Client: How can a small helical binder cover a site where greasy side chains sit among histidines and charged groups, without burying polar atoms that have no partner? The target is a bacterial protein containing a mycothiol-dependent maleylpyruvate isomerase metal-binding domain.

The target sequence: MTAKDELLNAGAREHKAFHEALRGLNEEQMTEVWLGTWSVKDIVAHMSGWHREMGAALERIARGERPIPEGVRYDDVDAWNAGFAAAARDAKVADVLLEFDKSHASFMHVAATVSAERYQPGKTAYKIVDLNSAHHYKEHGDQIRAWRTTRGI

The starting 92-residue minibinder: MSSSQRIADLLIEMVEELQKLYSFFESSPSAQEKARRKFRRYERKLYRLADRRHKRKLESLLRRLQSAIESGNPLFSISSVAISILFMFFDD

A model of the two together, with the target as the first chain:
């Protein structure tokens, strides 16, 4: 099994595990702020935002292009994350979850088009995919599980 | 691997290691002090690797990480901070 196959398979497994971490939460619980200024809804929204942003970066890599357009900077990550959450402010929780599944599928599809040699550990495409799939989902899934345990929910 | 890439990799490693300790700040009185020691170790390594072009970006990021340790406020998305680091130090 290639490093690419292992990475994409981990993304699929952690996507499912992330959904399991949400099981049983109602809309009020999904919108309660508990992680600094973020709710679970905000957590999901910012992951979708990064799917779309970094999916475009992977498309550029697949074409042999520079992954980030001229003039685009990610230095102020807090501003980027706030923008992703704000874009979903008026969306219903169900729609944010639907967008997350769509953005996950789109991102993983683009990741699958990038050649396997770009997925050796340490390569840019490997890091983009890991940070925006398995690593991202596990990180926030773990935070959500801990919060639910602390709150008895 | 370029010096920029080595700095980015070391920063991402540092952020992940510090976050592991952060989850224990309330339950382990020594966890914050361990985080301070680990931070200083990484800081020294990073400044040895850094040249003039890296130093402003590196200083800004290190002060943010140090503040998170001292205030006990976690980095809420390690993955997105790592994405930021990846491209802050990206060489083509």
């Amino acid at each position: 099994m290639t490093a690419k196959d292992e990475l994409l398979n981990a993304g699929a497994r952690e996507h499912k595990a992330f959904h399991e971490a949400l099981r049983g939460l109602n809309e009020e619980q999904m919108t309660e702020v508990w992680l600094g200024t973020w709710s679970v809804k905000d957590i999901v929204a910012h992951m979708s935002g990064w799917h779309r942003e970094m999916g475009a970066a992977l498309e550029r890599i697949a074409r042999g292009e520079r992954p980030i357009p001229e003039g685009v900077r990610y230095d102020d990550v807090d501003a980027w994350n706030a923008g992703f959450a704000a874009a979903a402010r008026d969306a219903k929780v169900a729609d944010v979850l639907l967008e997350f599944d769509k953005s996950h599928a789109s991102f993983m599809h683009v990741a699958a088009t990038v050649s396997a040699e770009r997925y050796q550990p340490g390569k840019t495409a490997y890091k983009i995919v890991d940070l925006n799939s398995a690593h991202h989902y596990k990180e926030h899934g773990d935070q959500i599980r801990a919060w639910r345990t602390t709150r008895g929910i | 691997m370029s010096s920029s890439q080595r700095i980015a990799d070391l920063l991402i490693e540092m952020v992940e290691e510090l976050q592991k300790l952060y989850s224990f700040f309330e339950s382990s009185p020594s966890a914050q002090e361990k985080a301070r020691r680990k931070f200083r170790r990484y800081e020294r390594k990073l400044y040895r690797l850094a040249d003039r072009r890296h130093k402003r970006k590196l200083e800004s990021l290190l002060r943010r990480l140090q503040s998170a340790i001292e205030s006990g406020n976690p980095l809420f998305s390690i993955s997105s901070v790592a994405i930021s680091i990846l491209f802050m130090f990206f060489d083509d």

Consultant: It has to match both shape and polarity. Every structure and outcome here is a computed prediction, untested by experiment. Each mutant is built on, and compared with, the best so far, our working design.

Client: Does K57E/R64K/L86F/M88I raise, lower or preserve predicted binding?

Consultant: It roughly preserves it, so the working design stays. Binder Glu57 removes a like-charge approach to target Arg73, and Phe86 adds target Thr124 to the leucine's contact with Lys127. Binder Lys64 keeps the salt bridge to target Asp78, and Ile88 still rests against target Asp75.

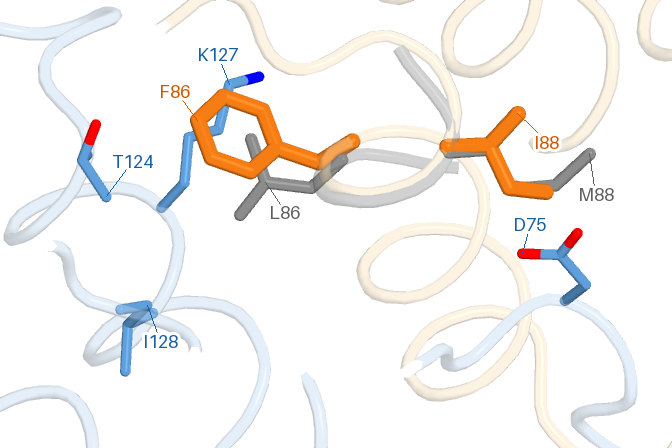
L86F/M88I near target Asp75, Thr124 and Lys127, with old side chains gray, new ones orange and target residues blue. The close-ups each come from a single predicted structure, whose polar contacts are dashed; the text counts only contacts that most of the models share.

Client: Does F76A/I78V/V81A make a weaker binder?

Consultant: Yes, far weaker in prediction, with no reliable placement on the target. Binder Phe76 had covered target Leu35, Gly36 and Trp38, and Ile78 lay against target Glu139. All three side chains shrink, so lost packing is a plausible cause.

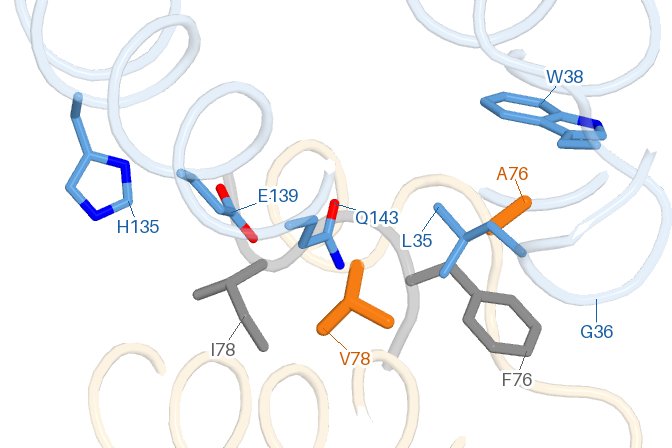
F76A/I78V with target Leu35, Trp38 and Glu139.

Client: Is binding gained or reduced with Q66E/F76S/S77Y/F87M?

Consultant: Greatly reduced, as modelled, and the binder shifts. Its Ser77 had hydrogen-bonded to target His46, His136 and His140; tyrosine, perhaps too bulky for that spot, lies against target Val77 and Asp78 instead. Binder Ser76 retains only target Leu35.

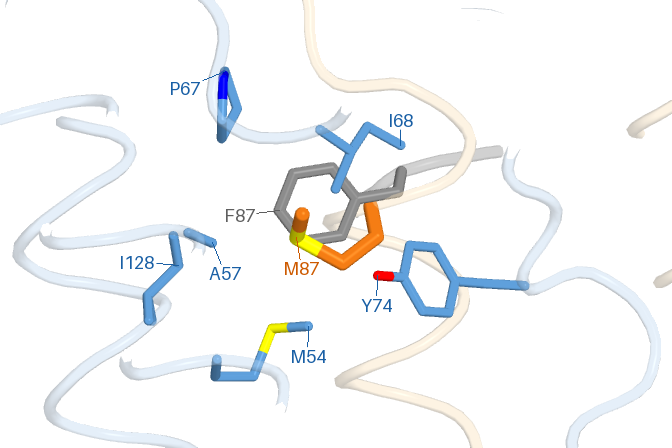
F87M with target Met54, Pro67 and Tyr74.

Client: Is binding impaired by K57E/I78H/A82F/F87I?

Consultant: Yes, severely in prediction, and the pose moves. Binder Phe87 had nestled among target Met54, Pro67, Ile68, Tyr74 and Ile128, whereas isoleucine finds no lasting contact. Binder Phe82 loses the alanine's contact with target Leu131, and His78 only grazes target Glu139.

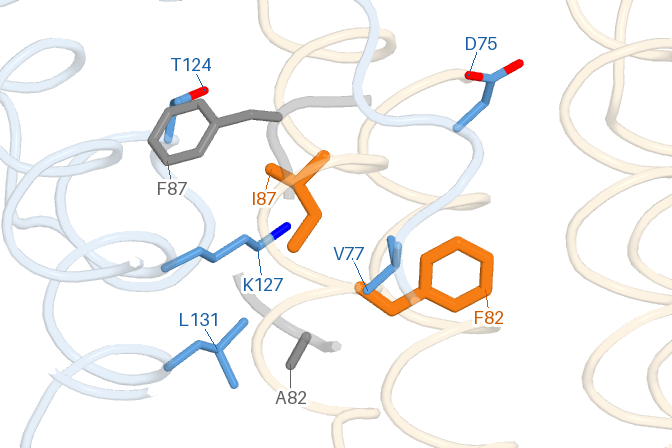
F87I/A82F with target Val77, Lys127 and Leu131, the old binder overlaid on the new pose.

Client: Rate R64H/Q66E/A68R/I83T: helps, hurts or neutral?

Consultant: It is predicted to help, and becomes the working design. Binder Thr83 keeps the isoleucine's packing on target Trp50 and Met54 and adds a hydrogen bond to Asn132. Threonine offers both a methyl and a hydroxyl, which may suit this partly polar spot. Binder Arg68 takes over the salt bridge to target Asp78 from position 64, while Glu66 stays clear. The changes share the credit.

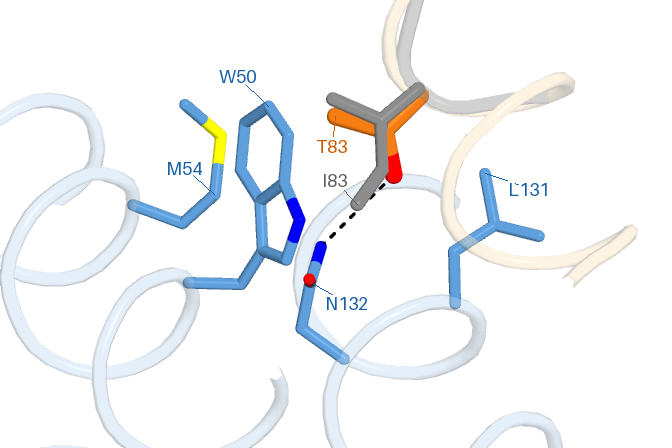
I83T with target Trp50, Met54 and Asn132.

Client: What does F76R/S79Q/S84T do to predicted binding?

Consultant: It lowers it. Binder Arg76 gains hydrogen bonds to target Thr37 and the Leu35 backbone. But Gln79 trades the serine's bonds to target His135 and Glu139 for one to Asn132, and binder Ser77 leaves target Trp38. The new bonds apparently don't compensate.

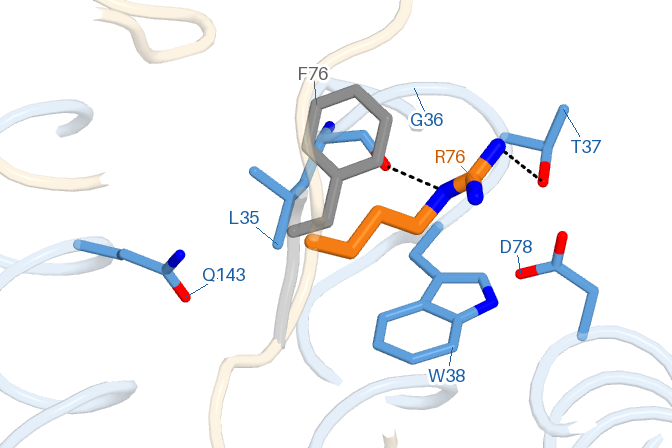
F76R with target Leu35, Thr37 and Trp38.

Client: Is S79L/S80T/L86W a weaker binder?

Consultant: Yes, it is predicted to be much weaker, in a shifted pose. Binder Leu79 lacks the hydroxyl that bonded to target His135 and Glu139, and Thr80 loses the serine's hydrogen bond to target Trp50. Binder Trp86 gains a bond to target Thr124, seemingly too little to offset that.

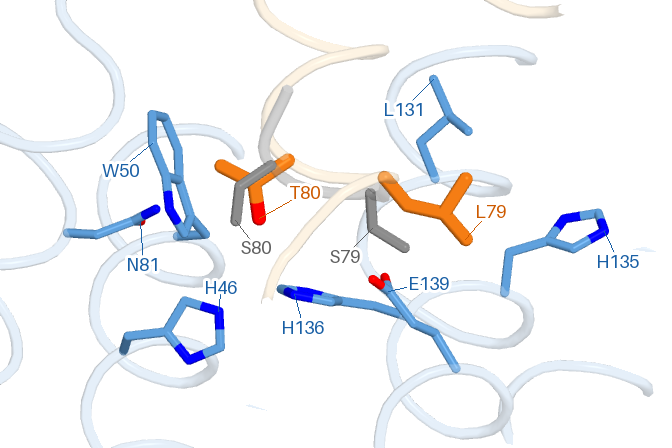
S79L/S80T with target Trp50, His135 and Glu139.

Client: Is binding gained or reduced with E16D/Q19E/F76L/F87L?

Consultant: Neither; the prediction is about level, so the working design stays. Binder Leu76 covers target Leu35, Gly36 and Trp38, and Leu87 still reaches target Met54, Ile68 and Tyr74, suggesting neither position requires a ring. Binder positions 16 and 19 lose their hydrogen bonds to target His135 and Glu139 at no evident net cost.

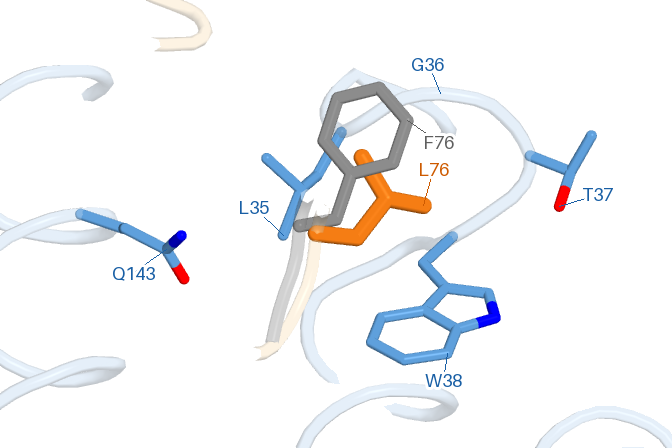
F76L with target Leu35, Gly36 and Trp38.

Client: Does S77Y/F90K/D92G impair binding?

Consultant: Yes, the prediction is worse. Binder Tyr77 bonds to target Asp78 but abandons the serine's histidine partners. Binder Lys90 loses the phenylalanine's packing on target Pro67, Ile68 and Thr124, and Gly92 gives up the salt bridge to target Arg66.

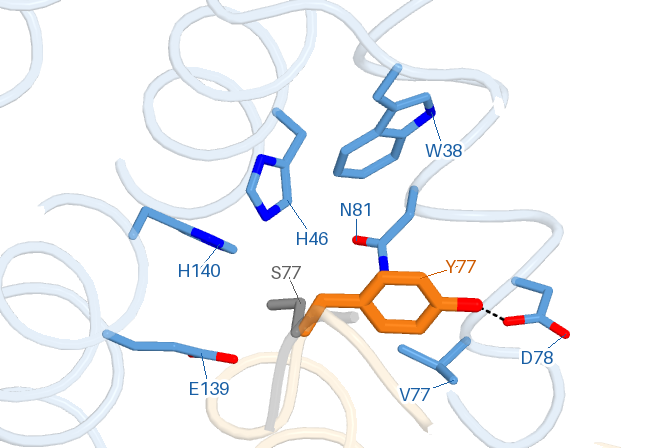
S77Y with target His46, Asp78 and His140.

Client: How do you rate S79D/T83S/F87Y/M88T?

Consultant: It hurts predicted binding badly. Binder Asp79 puts a negative charge beside target Glu139, where serine had hydrogen-bonded, probably causing repulsion. Binder Ser83 and Thr88 lose steady contact, and Tyr87 keeps only target Tyr74 from its hydrophobic patch.

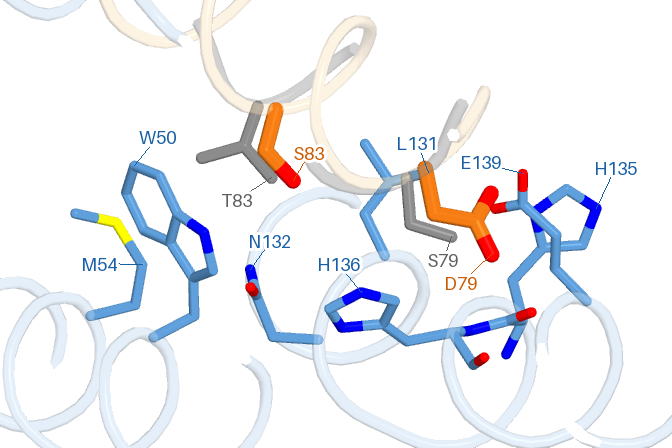
S79D/T83S with target Trp50, Asn132 and Glu139.

Client: Does Q19I/F24W/S79G/D92H raise, lower or preserve binding?

Consultant: It lowers it sharply in the model. Binder Trp24 gains target Trp34 and Ala146, but Gly79 loses the serine's hydrogen bonds, so smallness alone seems insufficient there. Binder Ile19 cannot hydrogen-bond to target Glu139, and His92 loses the salt bridge to target Arg66.

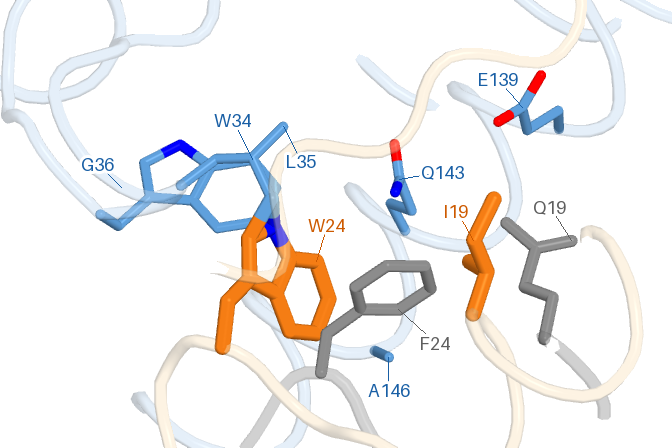
F24W/Q19I with target Trp34, Glu139 and Ala146.

Client: Does S60R/F76M/L86Y weaken the binder?

Consultant: No, it is predicted to be stronger, and becomes the working design. Flexible binder Met76 adds target Trp38 to Leu35 and Gly36, keeping the backbone hydrogen bond to Gln143. Binder Tyr86 retains the leucine's contact with target Lys127 and also packs against and hydrogen-bonds to Thr124. Either could explain the gain; binder Arg60 has no steady partner.

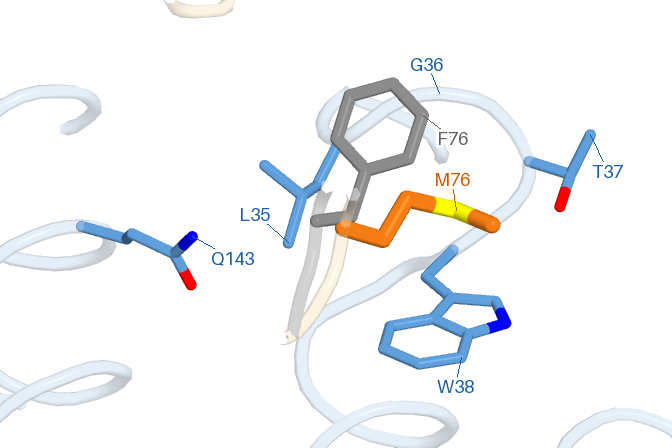
F76M with target Leu35, Trp38 and Gln143.

Client: Is binding gained or reduced with F24L/M88F/F90D?

Consultant: Heavily reduced, by prediction. Binder Leu24 loses the ring's contact with target Leu35 and Gly36, and neighboring Phe25 leaves target Gln143 and Ala146. Binder Asp90 drops target Pro67 and only brushes Thr124. Hydrophobic cover thins on both flanks, although binder Phe88 still meets target Asp75.

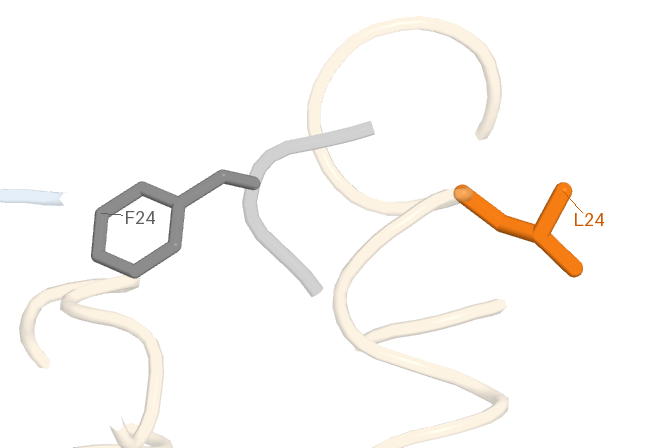
F24L, the old binder overlaid on the new pose, with no target residue near enough to draw.

Client: Is binding impaired by F24L/I78T/F87M?

Consultant: Yes, impaired in prediction. Binder Leu24 again finds no partner, and Met87 loses target Thr124 and Ile128. Binder Thr78 exchanges packing on target Glu139 for an extra hydrogen bond to it, which apparently can't make up the difference.

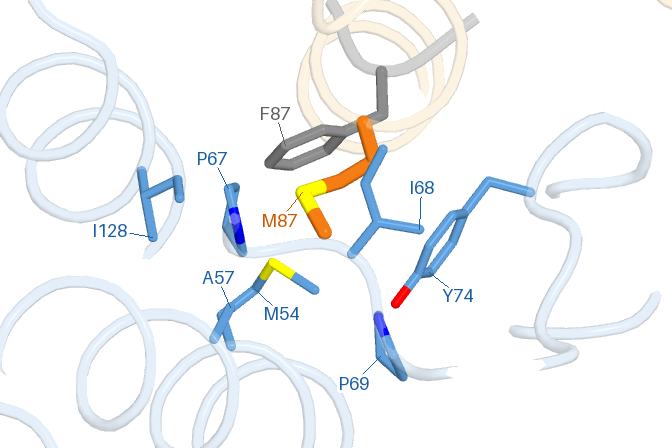
F87M with target Met54, Tyr74 and Ile128.

Client: Does E16R/T83M/D92S help, hurt or do neither?

Consultant: It is predicted to hurt a great deal. Binder Met83 still touches target Trp50 and Met54 but loses the bond to Asn132, and Ser92 forfeits the salt bridge to target Arg66. Binder Arg16 keeps the bond to target His135. These contacts don't fully explain so large a drop.

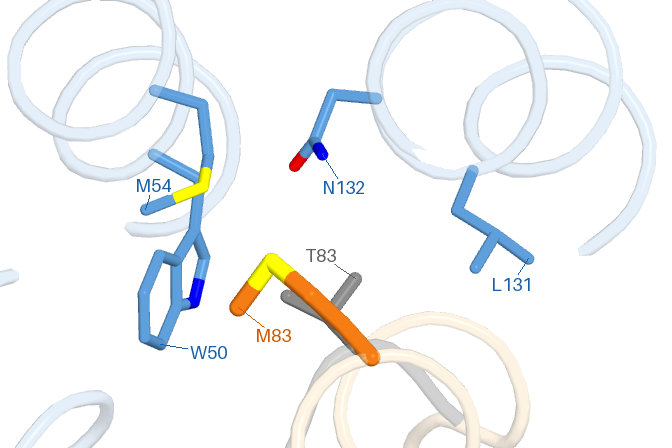
T83M with target Trp50, Met54 and Asn132.

Client: Which way does F25G/S77Y/I78P/V81S move predicted binding?

Consultant: Far down, and the binder repositions. Its Phe25 had lain against target Trp34, Gln143, Ala146 and Trp147, all lost with glycine. Binder Tyr77 again misses the histidines, and Pro78, having no backbone NH, loses the hydrogen bond to target Glu139.

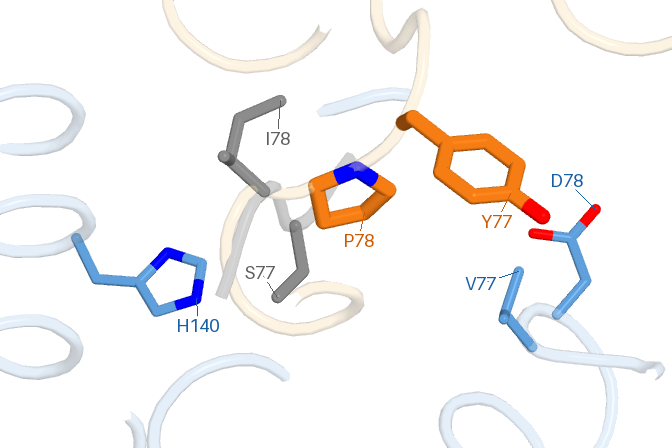
S77Y/I78P with target Val77, Asp78 and His140, the old binder overlaid on the new pose.

Client: Does F25G/R68Q/M76R/I78V give a weaker binder?

Consultant: Yes, far weaker as computed. Binder Gly25 again gives up the ring's packing, and Val78 keeps only the backbone bond to target Glu139. Binder Gln68 reduces the salt bridge with target Asp78 to a hydrogen bond. Binder Arg76 pairs with that aspartate instead, without rescuing the mutant.

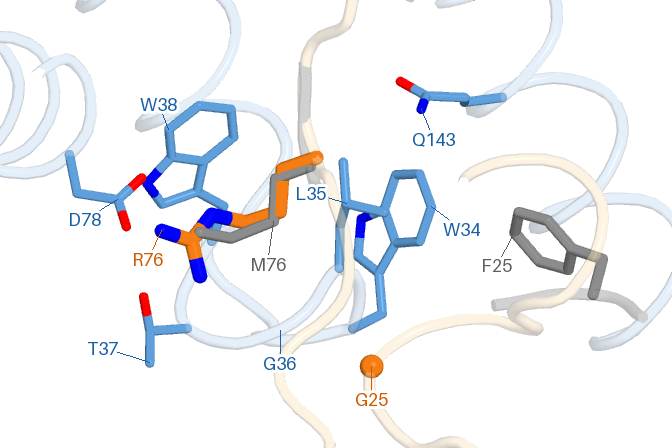
M76R/F25G with target Trp34, Trp38 and Asp78.

Client: Is binding gained or reduced with F87M/M88F/F90D?

Consultant: Greatly reduced in prediction. Binder Met87 loses target Pro67, Ile68 and Thr124, and Asp90 also loses Thr124, though Phe88 adds target Tyr74. Both mutants containing M88F/F90D fare very poorly, perhaps because a carboxylate replaces a ring beside a hydrophobic patch.

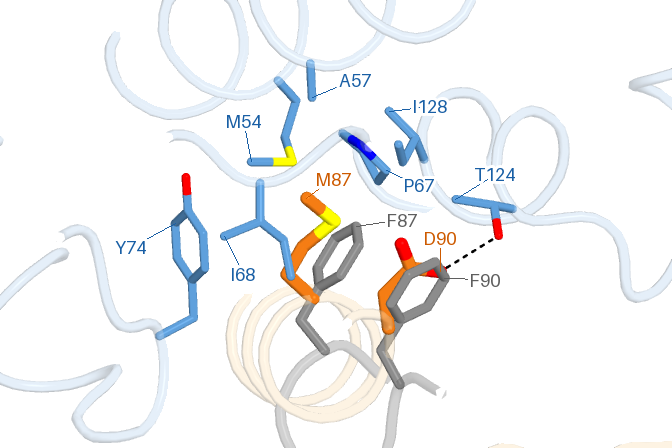
F87M/F90D with target Pro67, Ile68 and Thr124.

Client: Which design comes out best?

Consultant: The one carrying R64H/Q66E/A68R/I83T and S60R/F76M/L86Y, which is predicted to bind better than the start, with a confidently modelled interface.

Its sequence: MSSSQRIADLLIEMVEELQKLYSFFESSPSAQEKARRKFRRYERKLYRLADRRHKRKLERLLRHLESRIESGNPLMSISSVATSIYFMFFDD

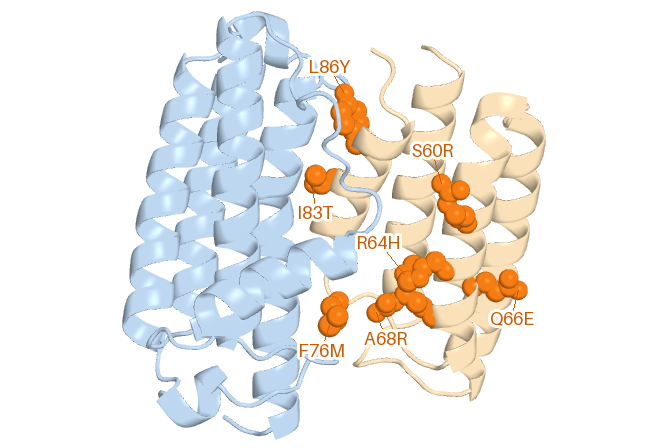
The final complex, with the target pale blue, the binder pale orange and side chains that differ from the start as orange spheres.

Client: What does this target want from a binder?

Consultant: The predictions favor a small polar center with hydrophobic flanks, though changes always come in groups, so each position's role is inferred. At the center, they favor binder Ser77 and Ser79 against the target's histidines and Glu139, with Ile78 supplying packing and a backbone bond. Binder Thr83 suits the boundary between target Trp50, Met54 and Asn132.

On one flank, they favor binder Phe24 and Phe25 around target Trp34 and Leu35, and a sizeable hydrophobe at binder position 76: methionine, leucine or phenylalanine. On the other, they favor binder Phe87, or perhaps leucine, by target Met54 and Tyr74, Phe90 by target Pro67, and Tyr86 by target Thr124. Binder Arg68 and Asp92 supply salt bridges to target Asp78 and Arg66.

On the binder, the predictions argue against tyrosine at 77, replacing serine at 79, proline at 78, small or charged residues at 76, glycine at 25 and charge at 90.